# Refining a minibinder against bovine mitochondrial thioredoxin

A tryptophan, lying just ahead of the active-site cysteines, was the most distinctive residue of this site on mitochondrial thioredoxin from Bos taurus. Its broad ring offered a helical minibinder a nonpolar surface among the target's loops.

Target sequence: TTFNIQDGPDFQDRVVNSETPVVVDFHAQWCGPCKILGPRLEKVVAKQHGKVVMAKVDIDDHTDLALEYEVSAVPTVLAMKNGDVVDKFVGIKDEDQLEAFLKKLIG

Starting binder sequence: EPHLSEKERKKVALFLAKLYKKYGIKDEDKLREYLRFMMGDYASDENIERILEYLREYVEEYEKERQ

Co-folded model of the target and the binder:
């Protein structure tokens, strides 16, 4: 499942308080690599049978949230479990790298 | 090469201005490298230099407000 964050309370509810691990994709429309990573990550997340969900955060709409999580570049992906950031990467990864990233998160 | 509208160029510059306000990042040579990393095919010299022009204006206005 993939969803776009609407505001701070939405992020708190659907990411911080999530019972399922969440990958958070910080992106922007002016970010070329984001247009490649986003669909690729969505595809890999869909293969996980609901064991992980994907939240998308547009940094132009939610700049304060991005800065709170120390996101200073796009694309940045955070792996979050139980409200904590447990892993992070910046830039594009291929499907095999994304699968490995998610496997570590899911366990 | 992909084109960015002036509105989109301003959005990039506003993001960089917020980084400047929070972290003090203003070295333009480093910012050019950063933009090339983040923008991919949008990272033409024209786009980057226009973005830095807007950034300069925003930083100058911020500094005036602080004095």
């Amino acid at each position: 499942t993939t969803f776009n964050i609407q505001d701070g309370p939405d992020f708190q509810d659907r990411v911080v308080n999530s019972e399922t691990p969440v990958v958070v994709d910080f992106h922007a429309q002016w970010c070329g690599p984001c247009k490649i990573l986003g669909p690729r990550l969505e595809k890999v997340v869909a293969k996980q049978h609901g064991k992980v969900v994907m939240a998308k955060v547009d940094i132009d709409d939610h700049t304060d949230l991005a800065l709170e999580y120390e996101v200073s570049a796009v694309p940045t992906v955070l792996a979050m479990k139980n409200g904590d950031v447990v892993d992070k990467f910046v830039g594009i990864k291929d499907e095999d790298q994304l699968e490995a990233f998610l496997k570590k998160l899911i366990g | 090469e992909p084109h960015l509208s002036e509105k989109e160029r301003k959005k990039v510059a506003l993001f960089l201005a917020k980084l400047y306000k929070k972290y003090g990042i203003k070295d333009e040579d480093k910012l050019r490298e950063y933009l090339r990393f983040m923008m991919g095919d949008y990272a033409s010299d024209e786009n980057i230099e226009r973005i830095l022009e807007y950034l300069r204006e925003y930083v100058e206005e911020y500094e005036k407000e602080r004095q």

All structures and outcomes were computed rather than measured, with gains and losses reflecting how a structure predictor judged each interface.

At the start, the target's Trp30 met Val12 and Phe15 from the binder's first helix and Met38 and Met39 from its second. The first helix also ran past target Asp60, Thr63 and Leu67, while the second reached the target loop from Ser72 to Val74. Each mutant was made from the best design so far and compared with it.

1. V12Y, M38V and Y42V gave a large predicted loss. Binder Val12 had touched target Trp30, Met38 had spanned target Trp30, Ala73 and Val74, and the loop residue Tyr42 had rested against target Gly32 and Lys35. The mutant could not be placed reliably, so any explanation was an inference: tyrosine may have crowded the tryptophan, or valine may have lacked methionine's reach. The starting design was retained.

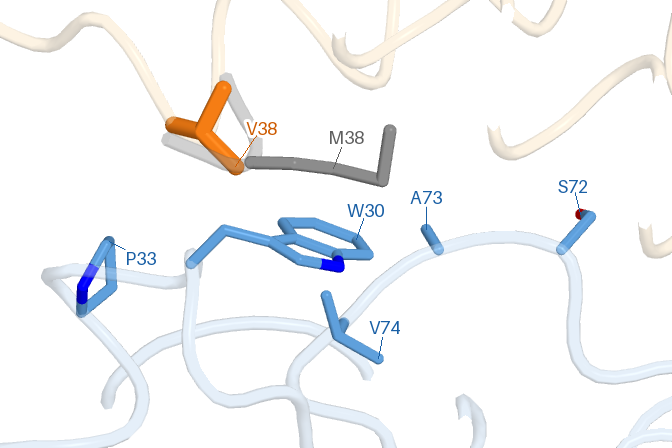
M38V beside target Trp30, Ala73 and Val74, with the old side chain in gray, the new one in orange and target residues in blue. Dashes in these pictures mark polar contacts in a single prediction; the text follows the consensus of the predictions, so the two can differ.

2. A predicted loss followed F15M, L19W and M39L. Binder Phe15 had bridged target Trp30, Ile59 and Ser72, and Leu19 had touched that same serine. Binder Met39 had leaned on the tryptophan while forming a hydrogen bond between its backbone and that of target Gly32. The new arrangement was uncertain, but removing one ring and adding a larger one a helical turn away may have spoiled the fit. None of the changes was kept.

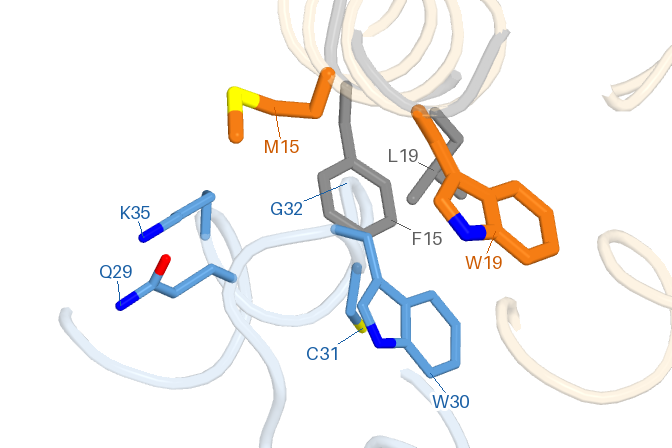
F15M and L19W, with the old binder laid onto the new pose and target Gln29, Trp30, Cys31, Gly32 and Lys35 drawn.

3. K18Q with S44T produced a predicted loss. Binder Lys18 had lain against target Thr63, whereas Ser44, in a binder loop, had no lasting contact with the target. These sparse contacts did not explain the result, and the mutant's position was unreliable. The pair was discarded.

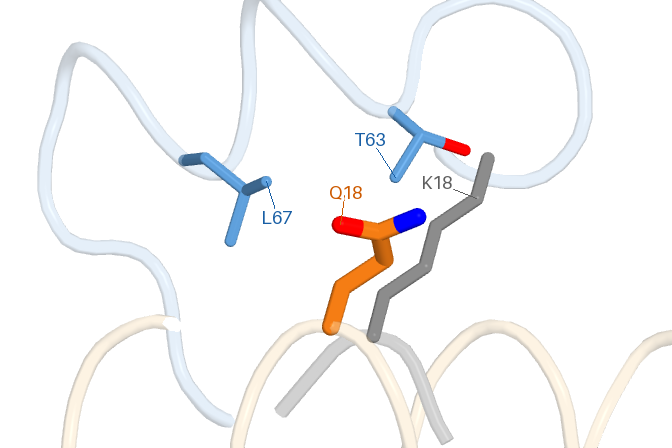
K18Q with target Thr63 and Leu67.

4. The mutant carrying M39N, G40M and Y42W showed a predicted loss. Binder Met39 had covered part of target Trp30, Gly40 had grazed target Pro33, and Tyr42 had met target Gly32 and Lys35. No dependable arrangement emerged. Polar asparagine plausibly suited the tryptophan less well, and the two enlarged loop residues may have lacked room. The starting design stayed in place.

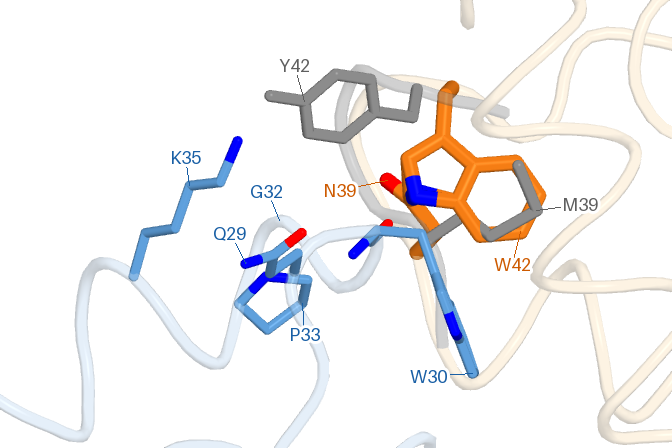
Y42W and M39N near target Trp30, Gly32, Pro33 and Lys35.

5. Combining V12I, F15L and Y42W led to a predicted loss. Binder Val12 and Phe15 had shared target Trp30, with Tyr42 beside target Gly32 and Lys35. The new contacts could not be trusted. All three changes preserved hydrophobic character while altering size or outline, which suggested that shape mattered at one or more of these positions. They were dropped.

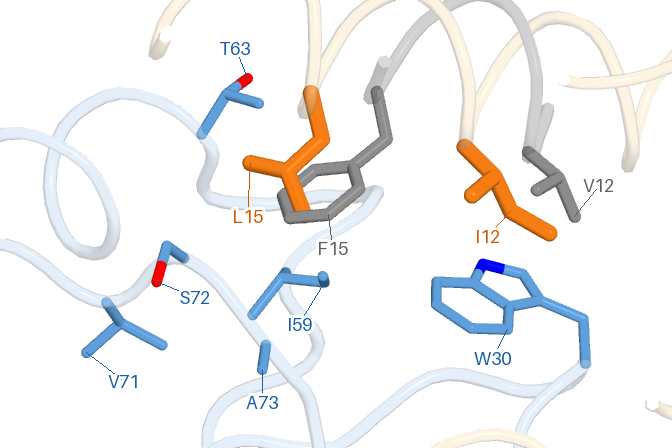
F15L and V12I with target Trp30, Ile59 and Ser72.

6. F15Y, Y23T and M38F resulted in a predicted loss. Binder Phe15 and Met38 had each linked target Trp30 to the loop carrying Ser72 and Ala73, while binder Tyr23 had only brushed target Leu67 and Glu70. The mutant's placement was doubtful. An added hydroxyl at position 15, or a rigid ring replacing flexible methionine, may have fitted poorly between the loops. Nothing was carried forward.

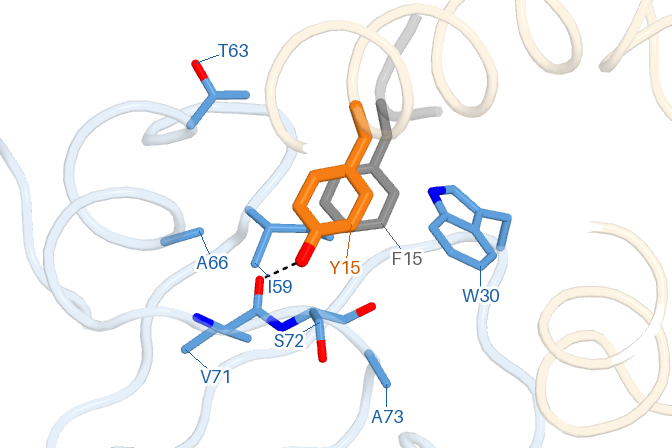
F15Y among target Trp30, Ile59, Thr63 and Ser72.

7. Y23F and Y34N brought a large predicted gain. On the binder's second helix, Tyr34 had touched target Ala73 and hydrogen-bonded to the backbone of target Ser72; Asn34 kept only the hydrogen bond. Binder Phe23 skimmed target Leu67 and Glu70, as tyrosine had. Elsewhere, binder Lys18 gained a salt bridge to target Asp64 and contact with Leu67, and binder Phe37 reached target Gly91, although binder Lys22 lost its hydrogen bond to the Leu67 backbone. Reaching the serine with a shorter side chain may have let the helices settle better, but neither change was tested alone. This became the best design so far.

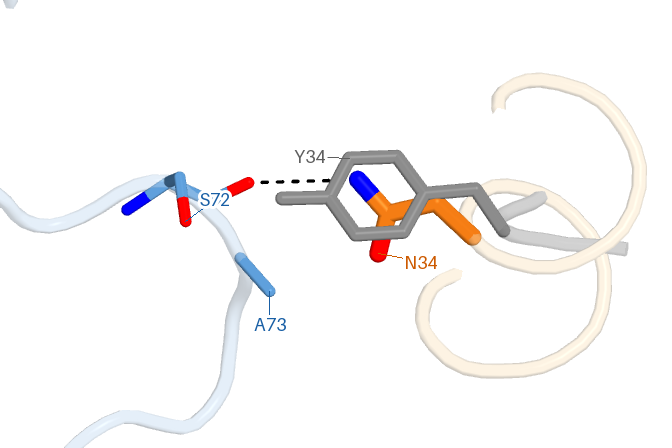
Y34N beside target Ser72 and Ala73.

8. K18Q, K22R and D29A yielded a predicted gain. Binder Gln18 stayed against target Thr63 and Leu67 but gave up the salt bridge to Asp64, and binder Arg22 preserved lysine's contact with Leu67. Position 29, on the second helix, had no steady target contact in either form, and binder Phe15 lost a contact with target Thr63. The contacts did not account for the gain, though the salt bridge was evidently dispensable here. K18Q had also appeared in the loss of mutant 3, a reminder that a group's outcome cannot be assigned to one member. All three changes were kept.

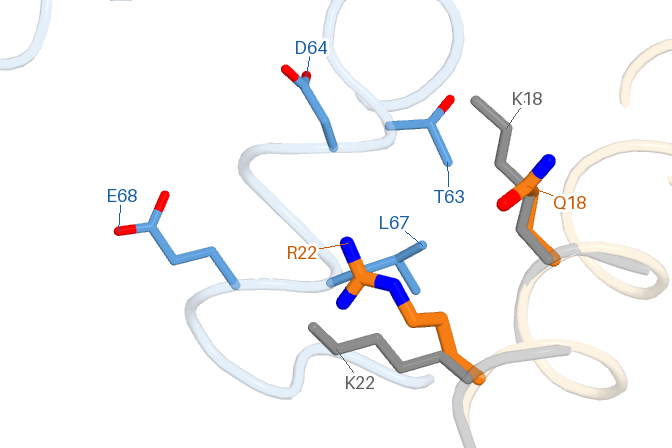
K18Q and K22R with target Thr63, Asp64, Leu67 and Glu68.

9. With L19N and M38Q came a large predicted loss. Binder Asn19 kept leucine's contact with target Ser72 and added a hydrogen bond to its backbone, while binder Asn34 lost its own. Binder Gln38 still touched target Ala73 and Val74 and bonded to the Val74 backbone, but no longer met Trp30. Binder Arg22 traded packing against target Leu67 for a bond to its backbone and a salt bridge to Glu70, and binder Gln18 left target Thr63. Buried amides must shed water, and the new polar bonds probably failed to repay that cost and the lost packing. Both changes were rejected.

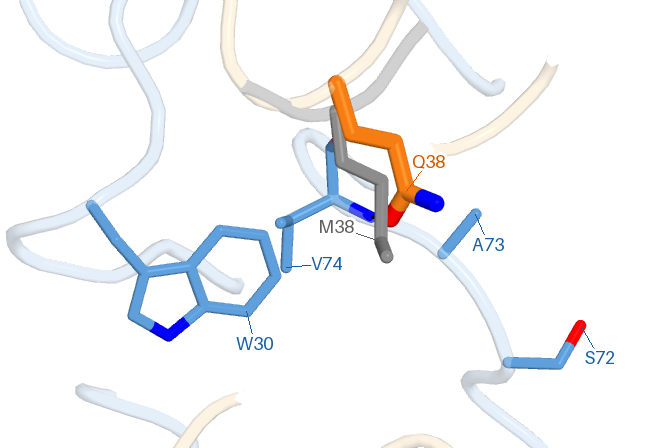
M38Q with target Trp30, Ser72, Ala73 and Val74.

10. K11R, F23S and Y42W caused a large predicted loss. In the best design so far, binder Lys11 met target Asp60, Phe23 lay against target Leu67, and Tyr42 touched target Trp30, Gly32 and Lys35. The mutant had no trustworthy placement. Serine may have removed useful nonpolar surface, and tryptophan at position 42 had now accompanied three losses, though never alone. The changes were set aside.

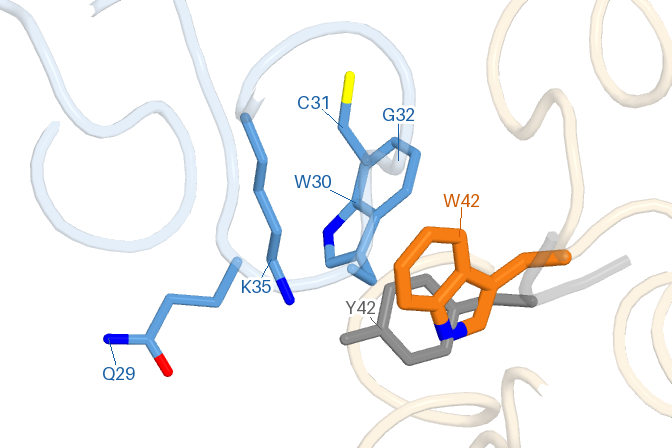
Y42W near target Trp30, Cys31, Gly32 and Lys35.

11. Pairing F23Y with I25F gave a predicted loss. Where binder Phe23 had rested on target Leu67, tyrosine only grazed Glu70. Binder loop position 25 made no stable target contact before or after. Binder Gln18 also lost target Leu67, and Asn34 lost its bond to target Ser72, suggesting that the pair had shifted the binder's seating. Neither change was kept.

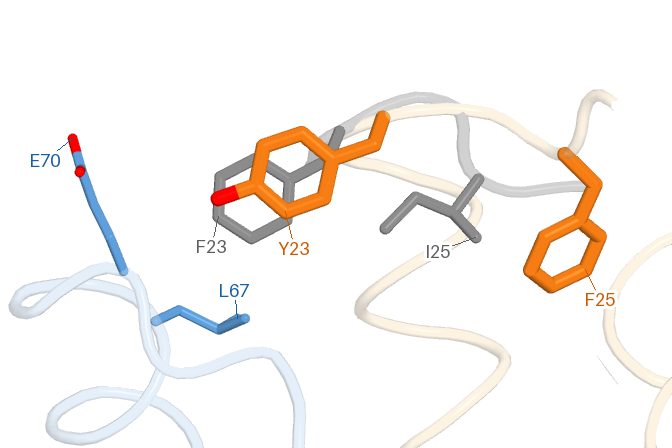
F23Y and I25F with target Leu67 and Glu70.

12. A slight predicted gain followed V12A, M39L and Y42E. Binder Ala12 and Leu39 both stayed against target Trp30, and Leu39 retained the bond to target Gly32, which used only backbone atoms. Binder Glu42 gave up tyrosine's contacts with target Trp30, Gly32 and Lys35, while binder Met38 gained its own backbone bond to Gly32. Less bulk around the tryptophan may have let the end of the second helix approach more closely. All three changes entered the best design so far.

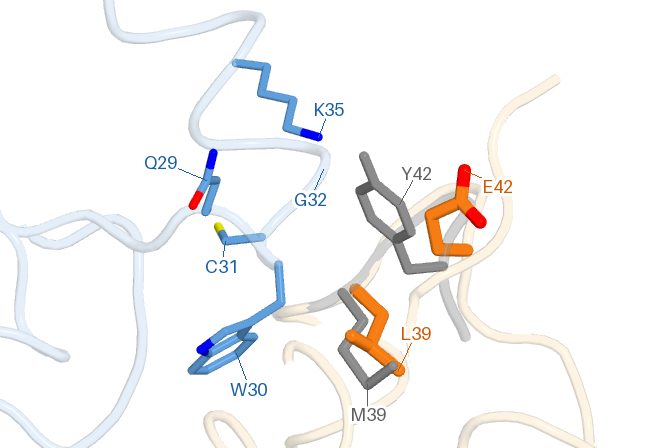
M39L and Y42E near target Trp30, Gly32 and Lys35.

13. K11N, F15V and M38F ended in a large predicted loss. Binder Lys11 had touched target Asp60, Phe15 had joined target Trp30, Ile59 and Ser72, and Met38 had lain across target Trp30, Ala73 and Val74. The mutant's geometry was too uncertain to read. Valine may have left a hollow at position 15 while phenylalanine fitted badly at position 38. The mutant was discarded.

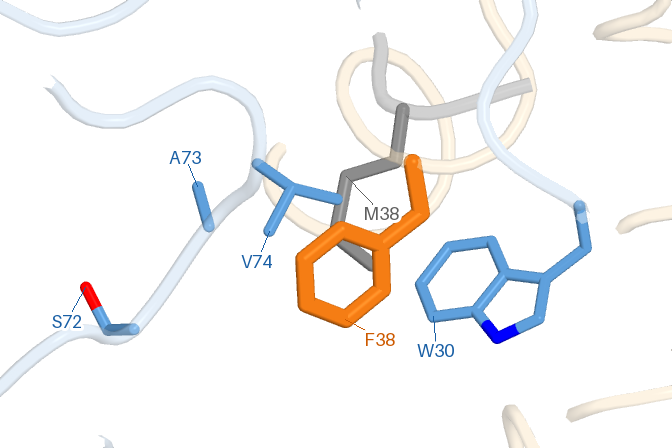
M38F with target Trp30, Ser72, Ala73 and Val74.

14. R22K, N34H and E42Y left predicted binding essentially unchanged. Binder Lys22 still met target Leu67, and His34 preserved the bond to the target's Ser72 backbone. Restored binder Tyr42 touched target Trp30, Cys31, Gly32 and Lys35, but binder Phe37 lost target Ala73 and Gly91, and Met38 lost its bond to target Gly32. The added and lost contacts may have offset one another. The best design so far stood.

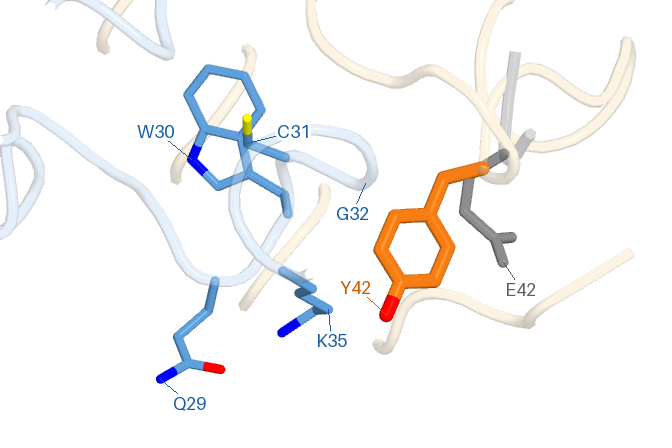
E42Y beside target Trp30, Cys31, Gly32 and Lys35.

15. Y54L and E60A made no appreciable predicted difference. Both positions lay on the binder's third helix and had no steady target contact with either side chain, consistent with that helix lying outside the interface. The changes were not adopted.

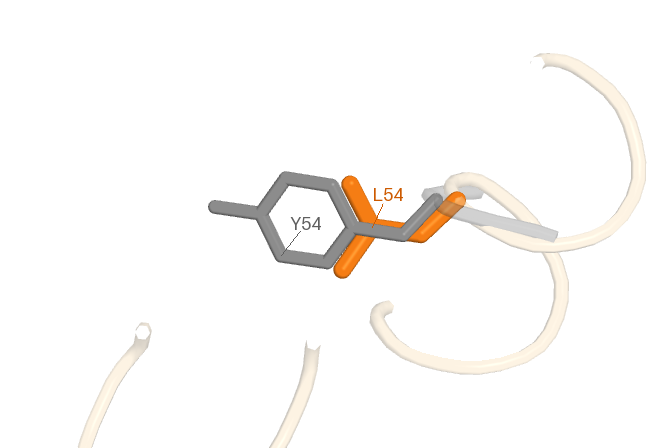
Y54L, with no target residue close enough to be drawn.

16. For R22K, F23Y and K26R, the prediction stayed about level. Binder Lys22 maintained contact with target Leu67, and loop position 26 remained without a steady partner. Binder Tyr23 replaced phenylalanine's packing against Leu67 with a hydrogen bond to its backbone. That bond, absent in mutant 11, may have compensated here, suggesting that tyrosine's effect depended on its neighbours. These changes were not kept.

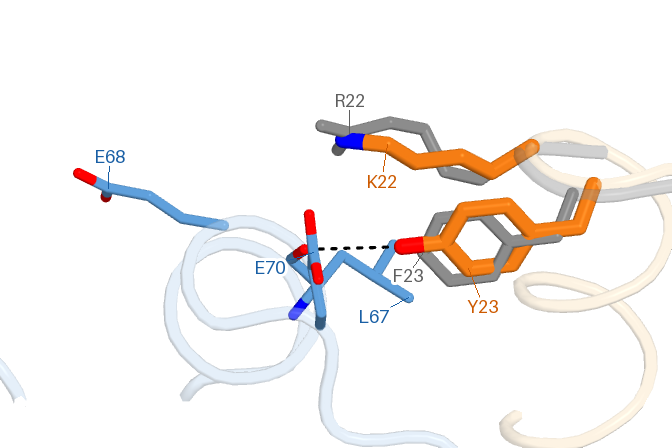
F23Y and R22K with target Leu67, Glu68 and Glu70.

The best design overall was mutant 12, carrying V12A, K18Q, K22R, Y23F, D29A, Y34N, M39L and Y42E. It showed a large predicted gain over the start, and its interface was modelled with confidence.

Final binder sequence: EPHLSEKERKKAALFLAQLYKRFGIKDEAKLRENLRFMLGDEASDENIERILEYLREYVEEYEKERQ

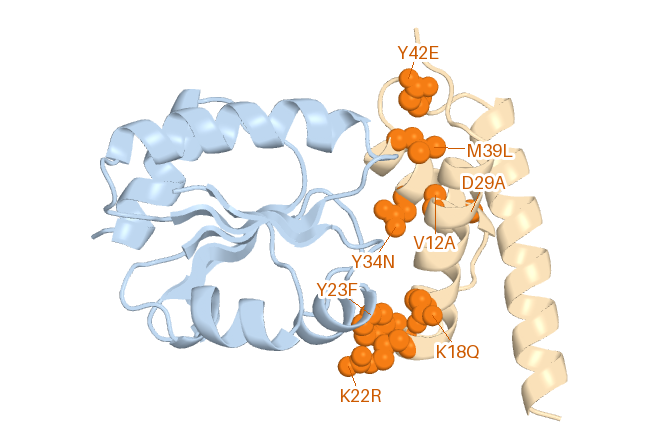
The whole final complex, with the target in pale blue, the binder in pale orange and side chains that differ from the start as orange spheres.

The predictions favored a nonpolar surround for target Trp30, supplied by binder Leu4, Ala12, Phe15, Met38 and Leu39. Phenylalanine at 15 and flexible methionine at 38 looked most worth preserving: every mutant replacing either showed a predicted loss, although each also carried other changes. Small alanine was accommodated at 12 and leucine at 39, with the backbones of 38 and 39 bonding to target Gly32.

Around that centre, the favored binder offered the target's Ser72 backbone a compact hydrogen-bonding side chain at 34, either asparagine or apparently histidine, and kept leucine at 19 against the same serine. Binder Phe37 covered target Ala73, Val90 and Gly91. Along the first helix, Lys11 met target Asp60 and Gln18 met target Thr63, while arginine or lysine at 22 and an aromatic ring at 23, most dependably phenylalanine, met target Leu67. The predictions disfavored combinations with larger residues at 12, tryptophan at 42, small polar residues at 23, or amides in place of the nonpolar side chains at 19, 38 and 39, even where new hydrogen bonds formed.